The target was a pyridoxamine 5'-phosphate oxidase family protein from a Chloroflexota bacterium: MTRSLGNQLPEALQKLLDGSDLAQRVGLTFLLLTTDENGWPQVAMLSVGELVATEPRAVRAGLWLHSGTTKNLTRDGRATLVLIANGNGYYVRTMARRGADLDLGPEGRLAYFTLEVEDVQEDSTDYATLTSGVTFSLKQPEQVVPRWRRTVQALLAAAA

The starting binder was a 63-residue minibinder: MTEDEKKNLALAEEMGELLQTALDKGEPYETLMGIMAYFYEEMDQESYDKAIDEWYSKNYFQQ

Here is the predicted structure of the unmutated complex.
């Protein structure tokens, strides 16, 4: 059964996306569903290295300039963020607003979106237990987490 | 193709090879950053943006 929690992220999700503890939060997977130019749903696998919640009503995202998801969000701002956590499914319906690109110098430029929260649905049931969502591990976190830190700092510093 | 375009294409290939070798050897991130910084200064910006995005898309989860 799903229920609407309104247009604000629950505190648990805000905490997961607060930009802290990135090395410990490796493996948390946020699926972002967007609509491609032909109307098909497209999925991106995102992490705490691409997403920051600075307030309850928005998630900031830093995406590669030429990614399919960047193209989709620029054309059509509707996006659903999916996370399974703490026995619940969370389905966050958002409207994307593109800001100025983030310039990380040699690490590249990122398309910056504010995903404005329109509705949060929480999903669970009594007859079954959600045990996990998608997870991953990094073979060598030290080759990845430093870049995640710089991306997150840029997202935290970005203009609203 | 102009001489500048040929130069930037060759630089992009060299960057990809050096980054890939460093990644495969488990070099620390500072080594990857040093490689990126060198090519960032040597390439025109549009060519660099395409090259670095292509390398990320090959080595990390798709967006």
């Amino acid at each position: 059964m799903t229920r609407s929690l309104g247009n604000q992220l629950p505190e648990a999700l805000q905490k997961l996306l607060d930009g802290s503890d990135l090395a410990q939060r490796v493996g948390l997977t946020f699926l972002l569903l967007t609509t491609d130019e032909n109307g098909w749903p497209q999925v991106a696998m995102l992490s705490v290295g691409e997403l920051v919640a600075t307030e309850p009503r928005a998630v900031r995202a830093g995406l590669w300039l030429h990614s399919g998801t960047t193209k989709n969000l620029t054309r059509d701002g509707r996006a659903t963020l999916v996370l399974i956590a703490n026995g619940n499914g969370y389905y966050v319906r958002t409207m994307a607003r593109r800001g100025a690109d983030l310039d990380l110098g040699p690490e590249g430029r990122l398309a910056y979106f504010t995903l404005e929260v329109e509705d949060v649905q929480e999903d669970s049931t009594d007859y079954a237990t959600l045990t996990s969502g998608v997870t991953f591990s990094l073979k060598q976190p030290e080759q990845v987490v430093p870049r995640w830190r710089r991306t997150v700092q840029a997202l935290l510093a970005a203009a609203a | 193709m102009t001489e500048d375009e040929k130069k930037n294409l060759a630089l992009a290939e060299e960057m990809g090879e050096l980054l890939q070798t460093a990644l495969d050897k488990g070099e620390p991130y500072e080594t990857l950053m040093g490689i990126m910084a060198y090519f960032y200064e040597e390439m025109d910006q549009e060519s660099y943006d395409k090259a670095i995005d292509e390398w990320y898309s090959k080595n990390y989860f798709q967006q």

The site included a target turn at Pro106 and Glu107, a loop around Trp64, and a helix bearing Gln143 and Arg147. The binder's second helix lay against the turn and that helix, while its third helix and tail reached the loop. All structures and binding outcomes here came from computation, and none from experiment.

In step 1, the Y29W variant was predicted to engage the target about as strongly as the starting design. On the second helix, Tyr29 had hydrogen-bonded to target Glu107 and rested against Gln143, Pro146 and Arg147. Tryptophan, another aromatic hydrogen-bond donor, preserved all of this, and its few extra contacts brought no clear benefit. The start remained the running best.

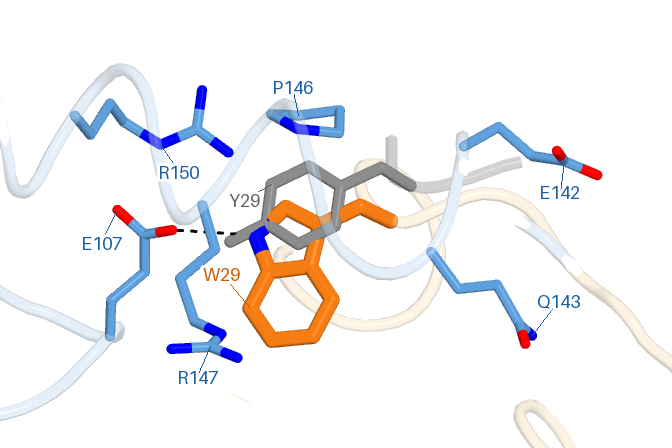
Y29W near target Glu107, Gln143 and Arg147, with the old side chain gray, the new one orange and the target's residues blue. Here and below, any dashes link polar atoms that lie close in one sampled model; some don't hold up in repeat predictions, and the text doesn't count them.

Upon Y40F, in step 2, the modelled complex formed about as readily. Further along the same helix, either ring covered target Gly105 and Pro106, so the hydroxyl appeared dispensable. Tyrosine stayed.

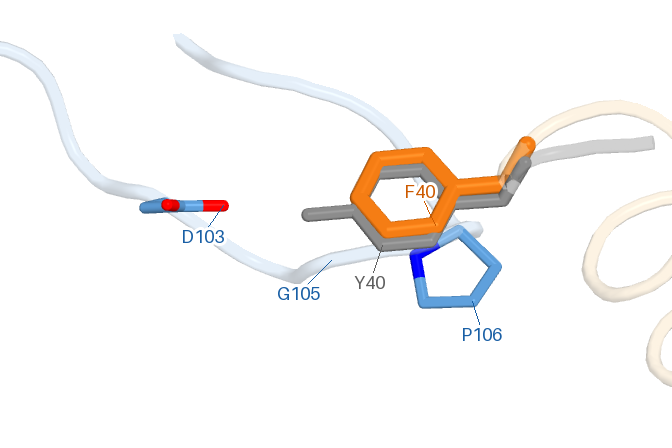
Y40F beside target Gly105 and Pro106.

Step 3 brought Y48R/D49T, and the predicted consequence for complex formation was a large loss. On the third helix, Tyr48 had lain against target Pro106 and hydrogen-bonded to its backbone, while Asp49 formed a salt bridge with target Arg109. The variant could not be placed reliably, so neither mutation could be singled out.

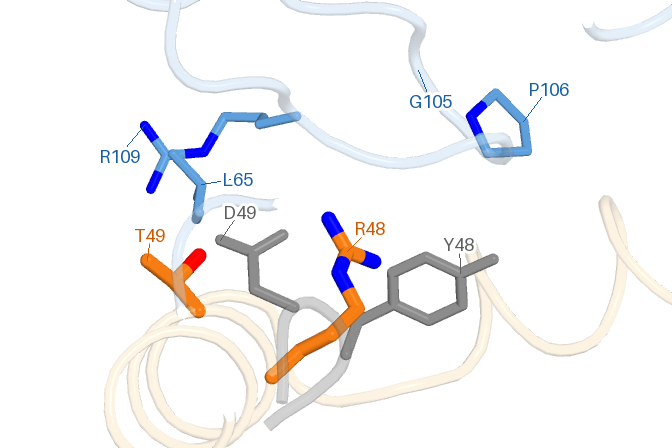
Y48R/D49T laid onto the earlier design's pose, near target Pro106 and Arg109.

The E27Q variant of step 4 was expected to bind about as strongly as the running best and was not kept. This loop residue hydrogen-bonded to target Gln143 through its backbone, which glutamine offered equally well.

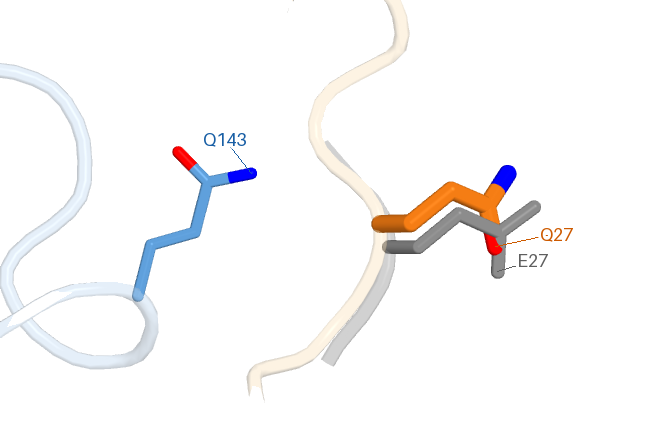
E27Q next to target Gln143.

With Y56D, in step 5, the complex was predicted to form less readily. Tyr56, on the third helix, had packed against target Trp64 and Arg147 and hydrogen-bonded to the Glu107 backbone. Aspartate still touched Trp64 and made a salt bridge with Arg147, but apparently this could not replace a broad ring and its hydrogen bond.

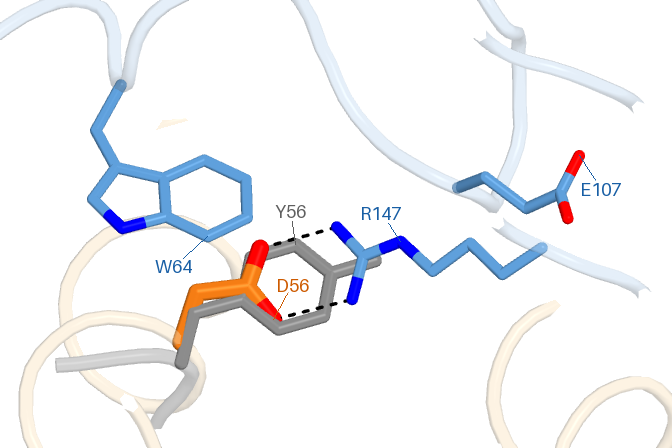
Y56D among target Trp64, Glu107 and Arg147.

In step 6, the computed effect of F61P was a gain, making this the new running best. In the tail, Phe61 had rested on target Met45 and Phe136, whereas proline only grazed Met45 and Trp64. Elsewhere, binder Tyr60 reached target Val144 and binder Asp49 reached target Leu65, although two backbone hydrogen bonds disappeared. The contacts did not readily explain the gain; proline may have helped by restricting the tail's shape.

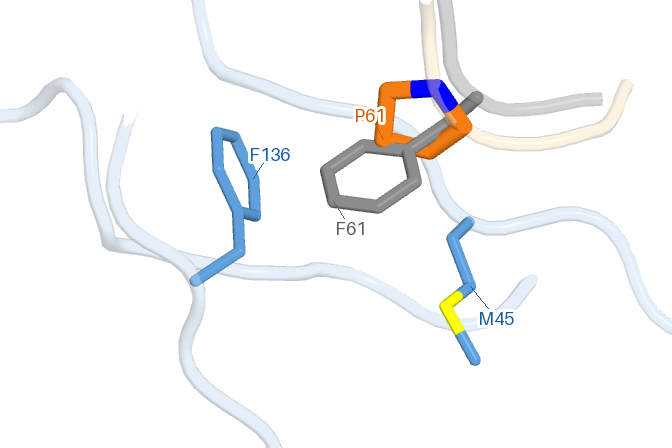
F61P near target Met45 and Phe136.

Step 7's Y29L variant engaged the target far less strongly than the running best, according to the prediction. Tyr29 now hydrogen-bonded to both target Glu107 and Arg150. Leucine kept the packing on Gln143 and Pro146 but lost both bonds and the Arg147 contact, and the binder's Met33 and Met36 each lost a contact with the turn. Given the tolerance for tryptophan, this position seemed to need a large ring with a polar group.

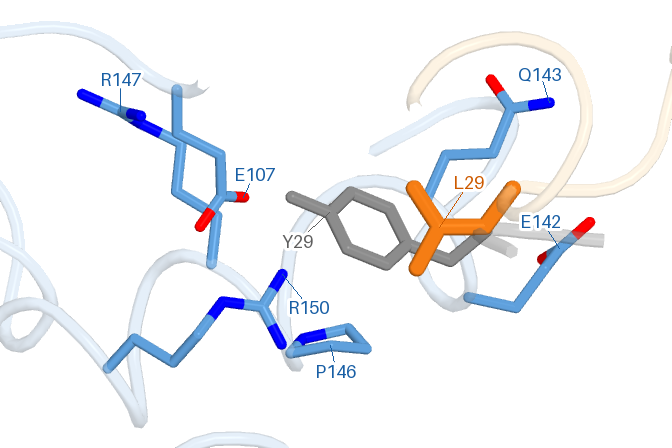
Y29L among target Glu107, Gln143, Pro146, Arg147 and Arg150.

Upon M36R/Q62L, in step 8, the modelled complex formed less readily. On the second helix, arginine traded methionine's packing against target Glu107 for a salt bridge. In the tail, leucine kept the backbone hydrogen bond to target Met45 and added packing there. Both looked reasonable, but binder Asp49 and Ser57 lost contact with the target's Trp64 loop, and the cost could not be assigned to either mutation.

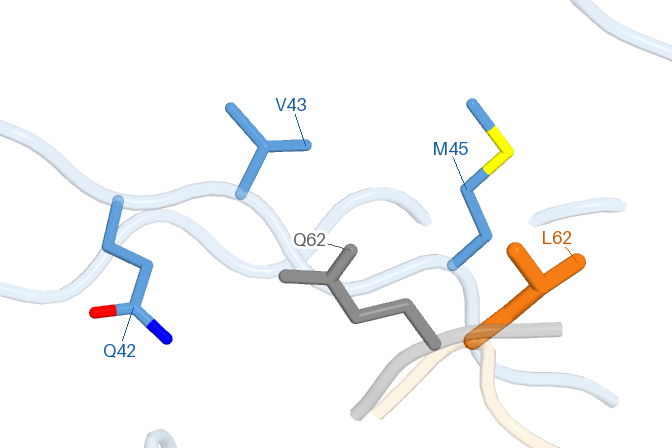
Q62L beside target Gln42, Val43 and Met45.

For Y29H/Y40V, step 9, the predicted result was a loss. Histidine retained the hydrogen bonds to target Glu107 and Arg150 and added one to the Gln143 backbone, yet packed only against Pro146. Valine touched target Pro106 but missed Gly105. Both side chains were smaller, so reduced surface coverage was a plausible cause.

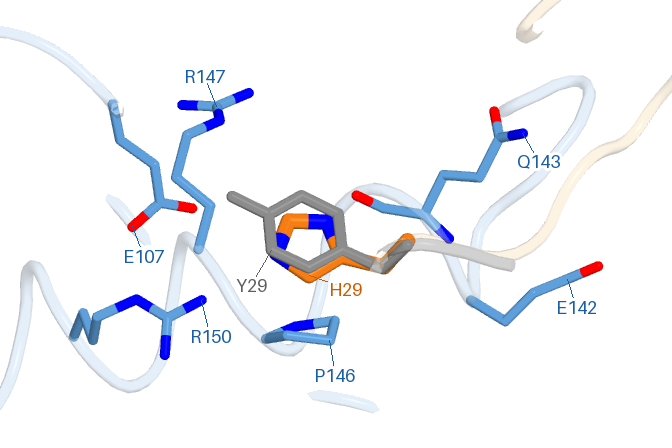
Y29H near target Glu107, Gln143, Pro146 and Arg150.

The M36V/Q63W variant, in step 10, was computed to bind far less strongly than the running best. Valine fell short of target Glu107. The binder's terminal Gln63 had nestled against target Leu46, Leu63 and Trp64, hydrogen-bonding to the Trp64 backbone; tryptophan lay instead on Met45 and Phe136, perhaps too bulky for the original niche. Binder Met33 and Ala37 also left target Pro106.

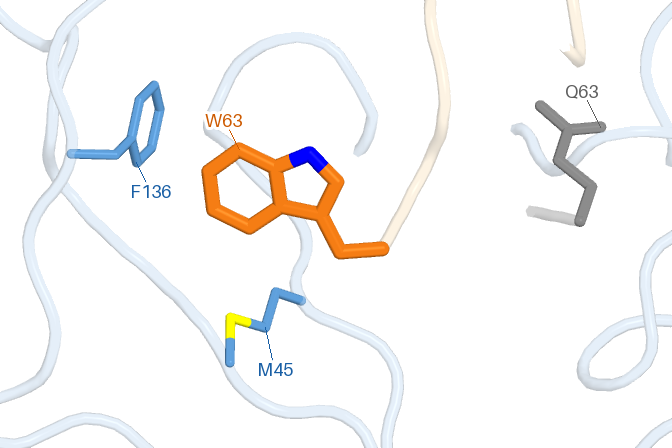
Q63W near target Met45 and Phe136, with the old binder laid onto the new pose.

After A37S, in step 11, the complex was expected to form about as readily. Both small side chains touched target Pro106 from the second helix, and the hydroxyl gained no bond to the target. Alanine stayed.

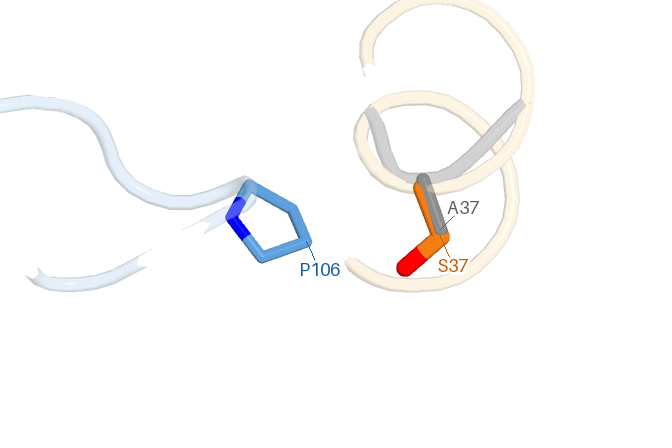
A37S against target Pro106.

Step 12 tested L23N/Y56K, whose predicted effect on complex formation was a loss. On the first helix, Leu23 had packed against target Gln143, which asparagine scarcely reached. Lysine kept the contact with target Trp64 and the bond to the Glu107 backbone but, like aspartate earlier, did not pack on Arg147. That fitted a preference for a ring at binder position 56, though L23N may have contributed.

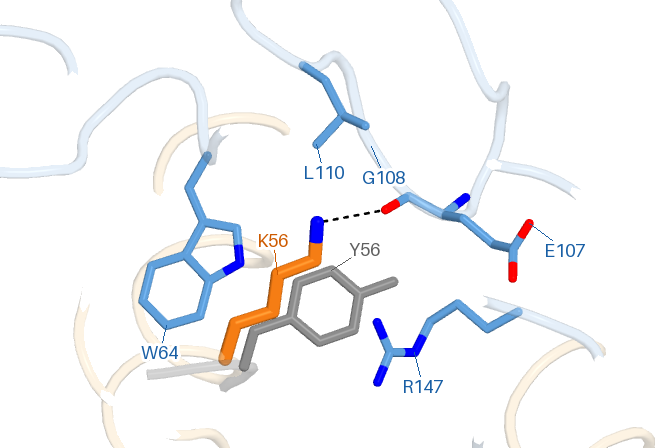
Y56K among target Trp64, Glu107 and Arg147.

In step 13, the Y40T/Y60Q variant engaged the target less strongly in the model than the running best did. Threonine, like valine, missed target Gly105, and neighbouring binder Tyr48 lost its packing on Pro106. In the tail, glutamine kept tyrosine's contact with target Trp64 but not with Val144. Removing either ring could have mattered.

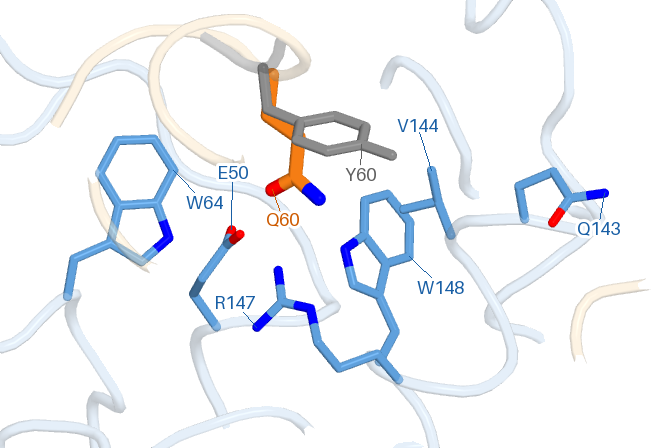
Y60Q near target Trp64 and Val144.

Upon D49Q/D53E, in step 14, the complex was predicted to form more readily, and both mutations joined F61P in the running best. Each lengthened a third-helix side chain by one carbon. Gln49 gave up the salt bridge to target Arg109 but hydrogen-bonded to its backbone and packed against Leu65, His66 and Arg109. Glu53 kept aspartate's bonds to the target's Leu65 and His66 backbone, while adding packing on both and a bond to the His66 side chain. Longer reach probably suited this surface, though neither mutation was tested alone.

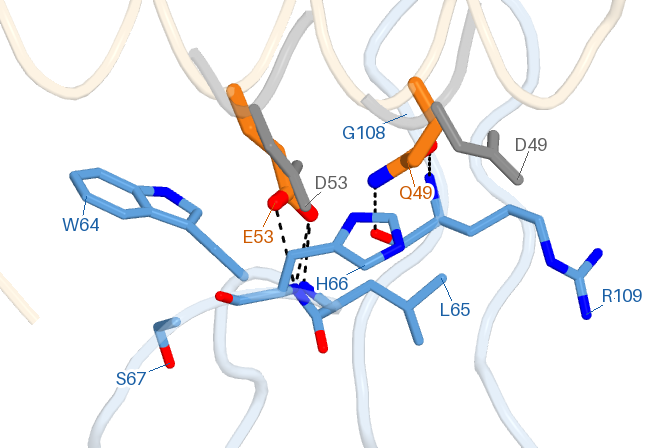
D49Q/D53E beside target Trp64, Leu65, His66 and Arg109.

Step 15 applied A37S to this new background, with no appreciable difference in predicted binding. Serine again simply took over alanine's contact with target Pro106, and was not retained.

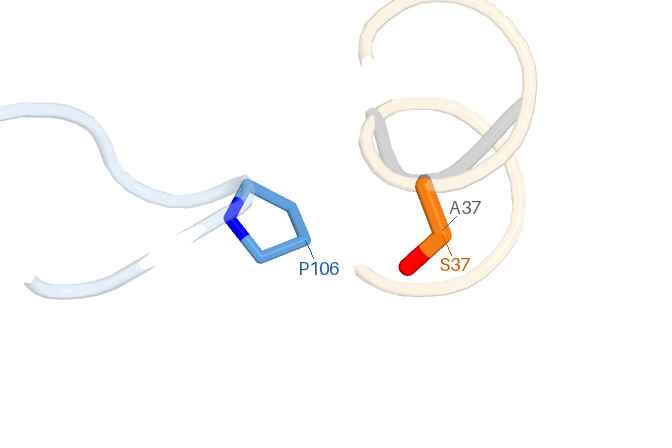
A37S next to target Pro106.

The M33R/Q63Y variant of step 16 was expected to bind far less strongly than the running best. On the second helix, arginine kept methionine's packing on the target's turn and formed a salt bridge with Glu107, but brought positive charge close to Arg150. Tyrosine abandoned glutamine's niche, including bonds to target Trp64 and Thr69, and only brushed Met45. Repulsion, the displaced tail or both could have been responsible.

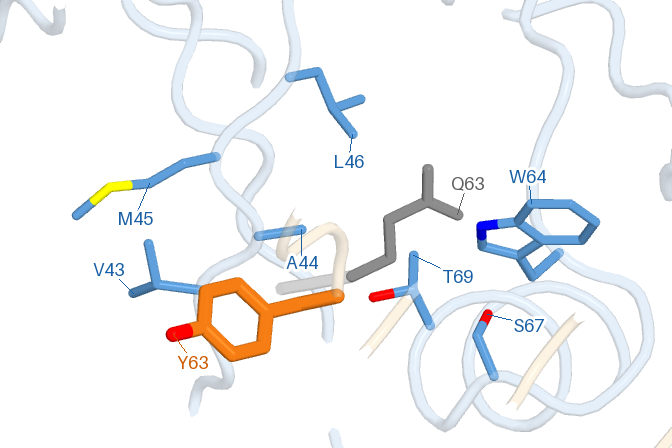
Q63Y near target Met45, Leu46, Trp64 and Thr69.

With A22L, in step 17, the modelled complex formed far less readily. Ala22, on the first helix, had hardly met target Gln143, and leucine made no lasting target contact. Yet binder Leu32 left target Gln143, and binder Met33 and Met36 left Pro106. The extra bulk may have shifted the binder's own helices.

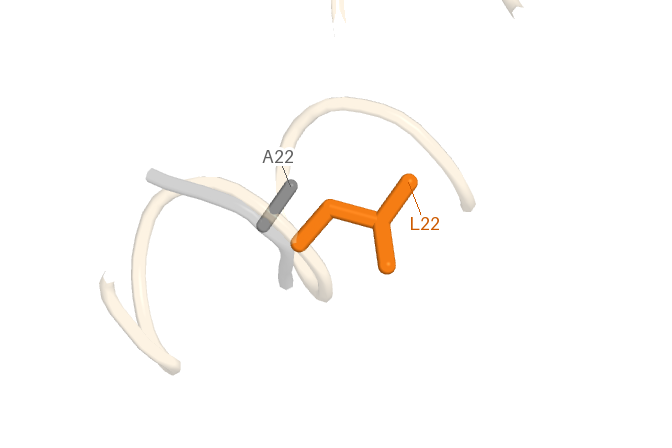
A22L, with no target residue close enough to be drawn.

In step 18, E27L made essentially no difference to predicted complex formation and was not adopted. Even a nonpolar side chain left the backbone bond to target Gln143 intact, supporting the reading from E27Q.

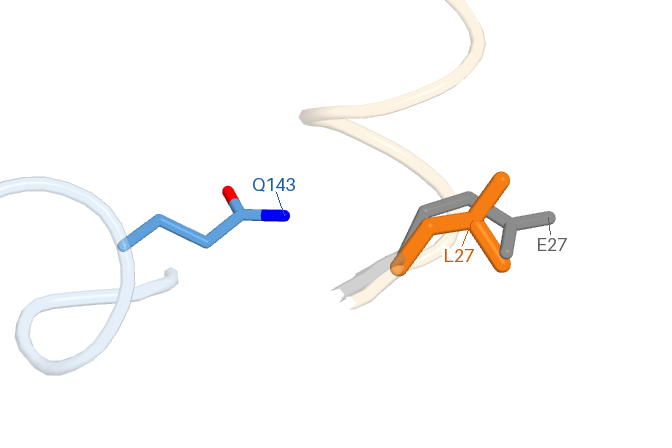
E27L beside target Gln143.

In step 19, the Y48V/Q63L variant was predicted to engage the target far less strongly than the running best. Valine lost tyrosine's packing and hydrogen bond at target Pro106. Leucine, close to glutamine in size but lacking its amide, lost the bonds to target Trp64 and Thr69 and only skimmed Ala44, Met45 and Ser67. Fit at the terminus therefore seemed to involve polarity as well as size.

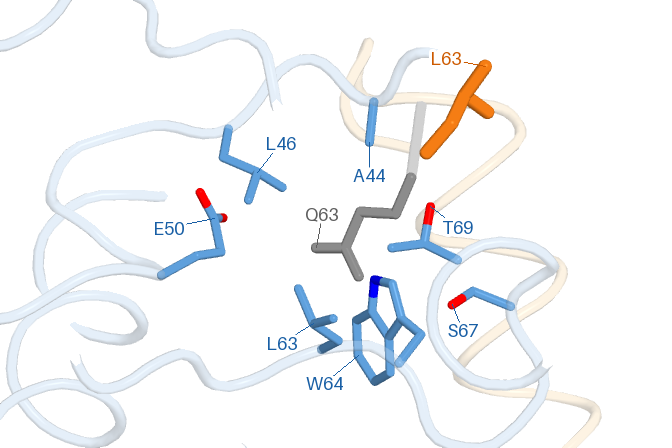
Q63L near target Leu46, Leu63, Trp64 and Thr69.

The best design overall carried D49Q/D53E/F61P and was predicted to bind far better than the start, with a confidently modelled interface: MTEDEKKNLALAEEMGELLQTALDKGEPYETLMGIMAYFYEEMDQESYQKAIEEWYSKNYPQQ

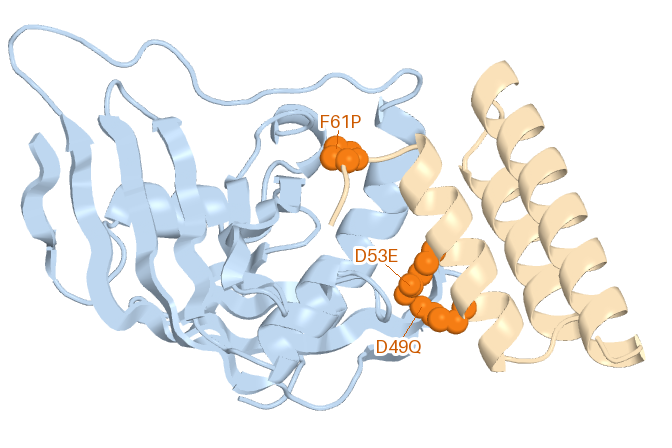
The final complex, with the target pale blue, the binder pale orange and the side chains differing from the start as orange spheres.

Taken together, the predictions favored a large, hydrogen-bonding aromatic at binder position 29, between target Glu107 and the Gln143 helix, and tyrosine at 56, spanning target Trp64 and Arg147. They favored glutamine at 49 with glutamate at 53 against target Leu65 and His66, and proline at 61. On the less direct evidence of paired mutations, they favored covering the target's Pro106 turn with methionines at 33 and 36, an aromatic at 40 and tyrosine at 48, and keeping Tyr60 and Gln63 in the tail. Every variant replacing Tyr48 or Gln63 fared far worse, though always with a second mutation.

Binder position 27 tolerated varied side chains, and 37 accepted either small residue tried. The predictions argued against bulk at 22, against shrinking the interface rings at 29 and 56, and against trading packing for charge: none of the variants with a new salt bridge at 33, 36 or 56 matched the running best.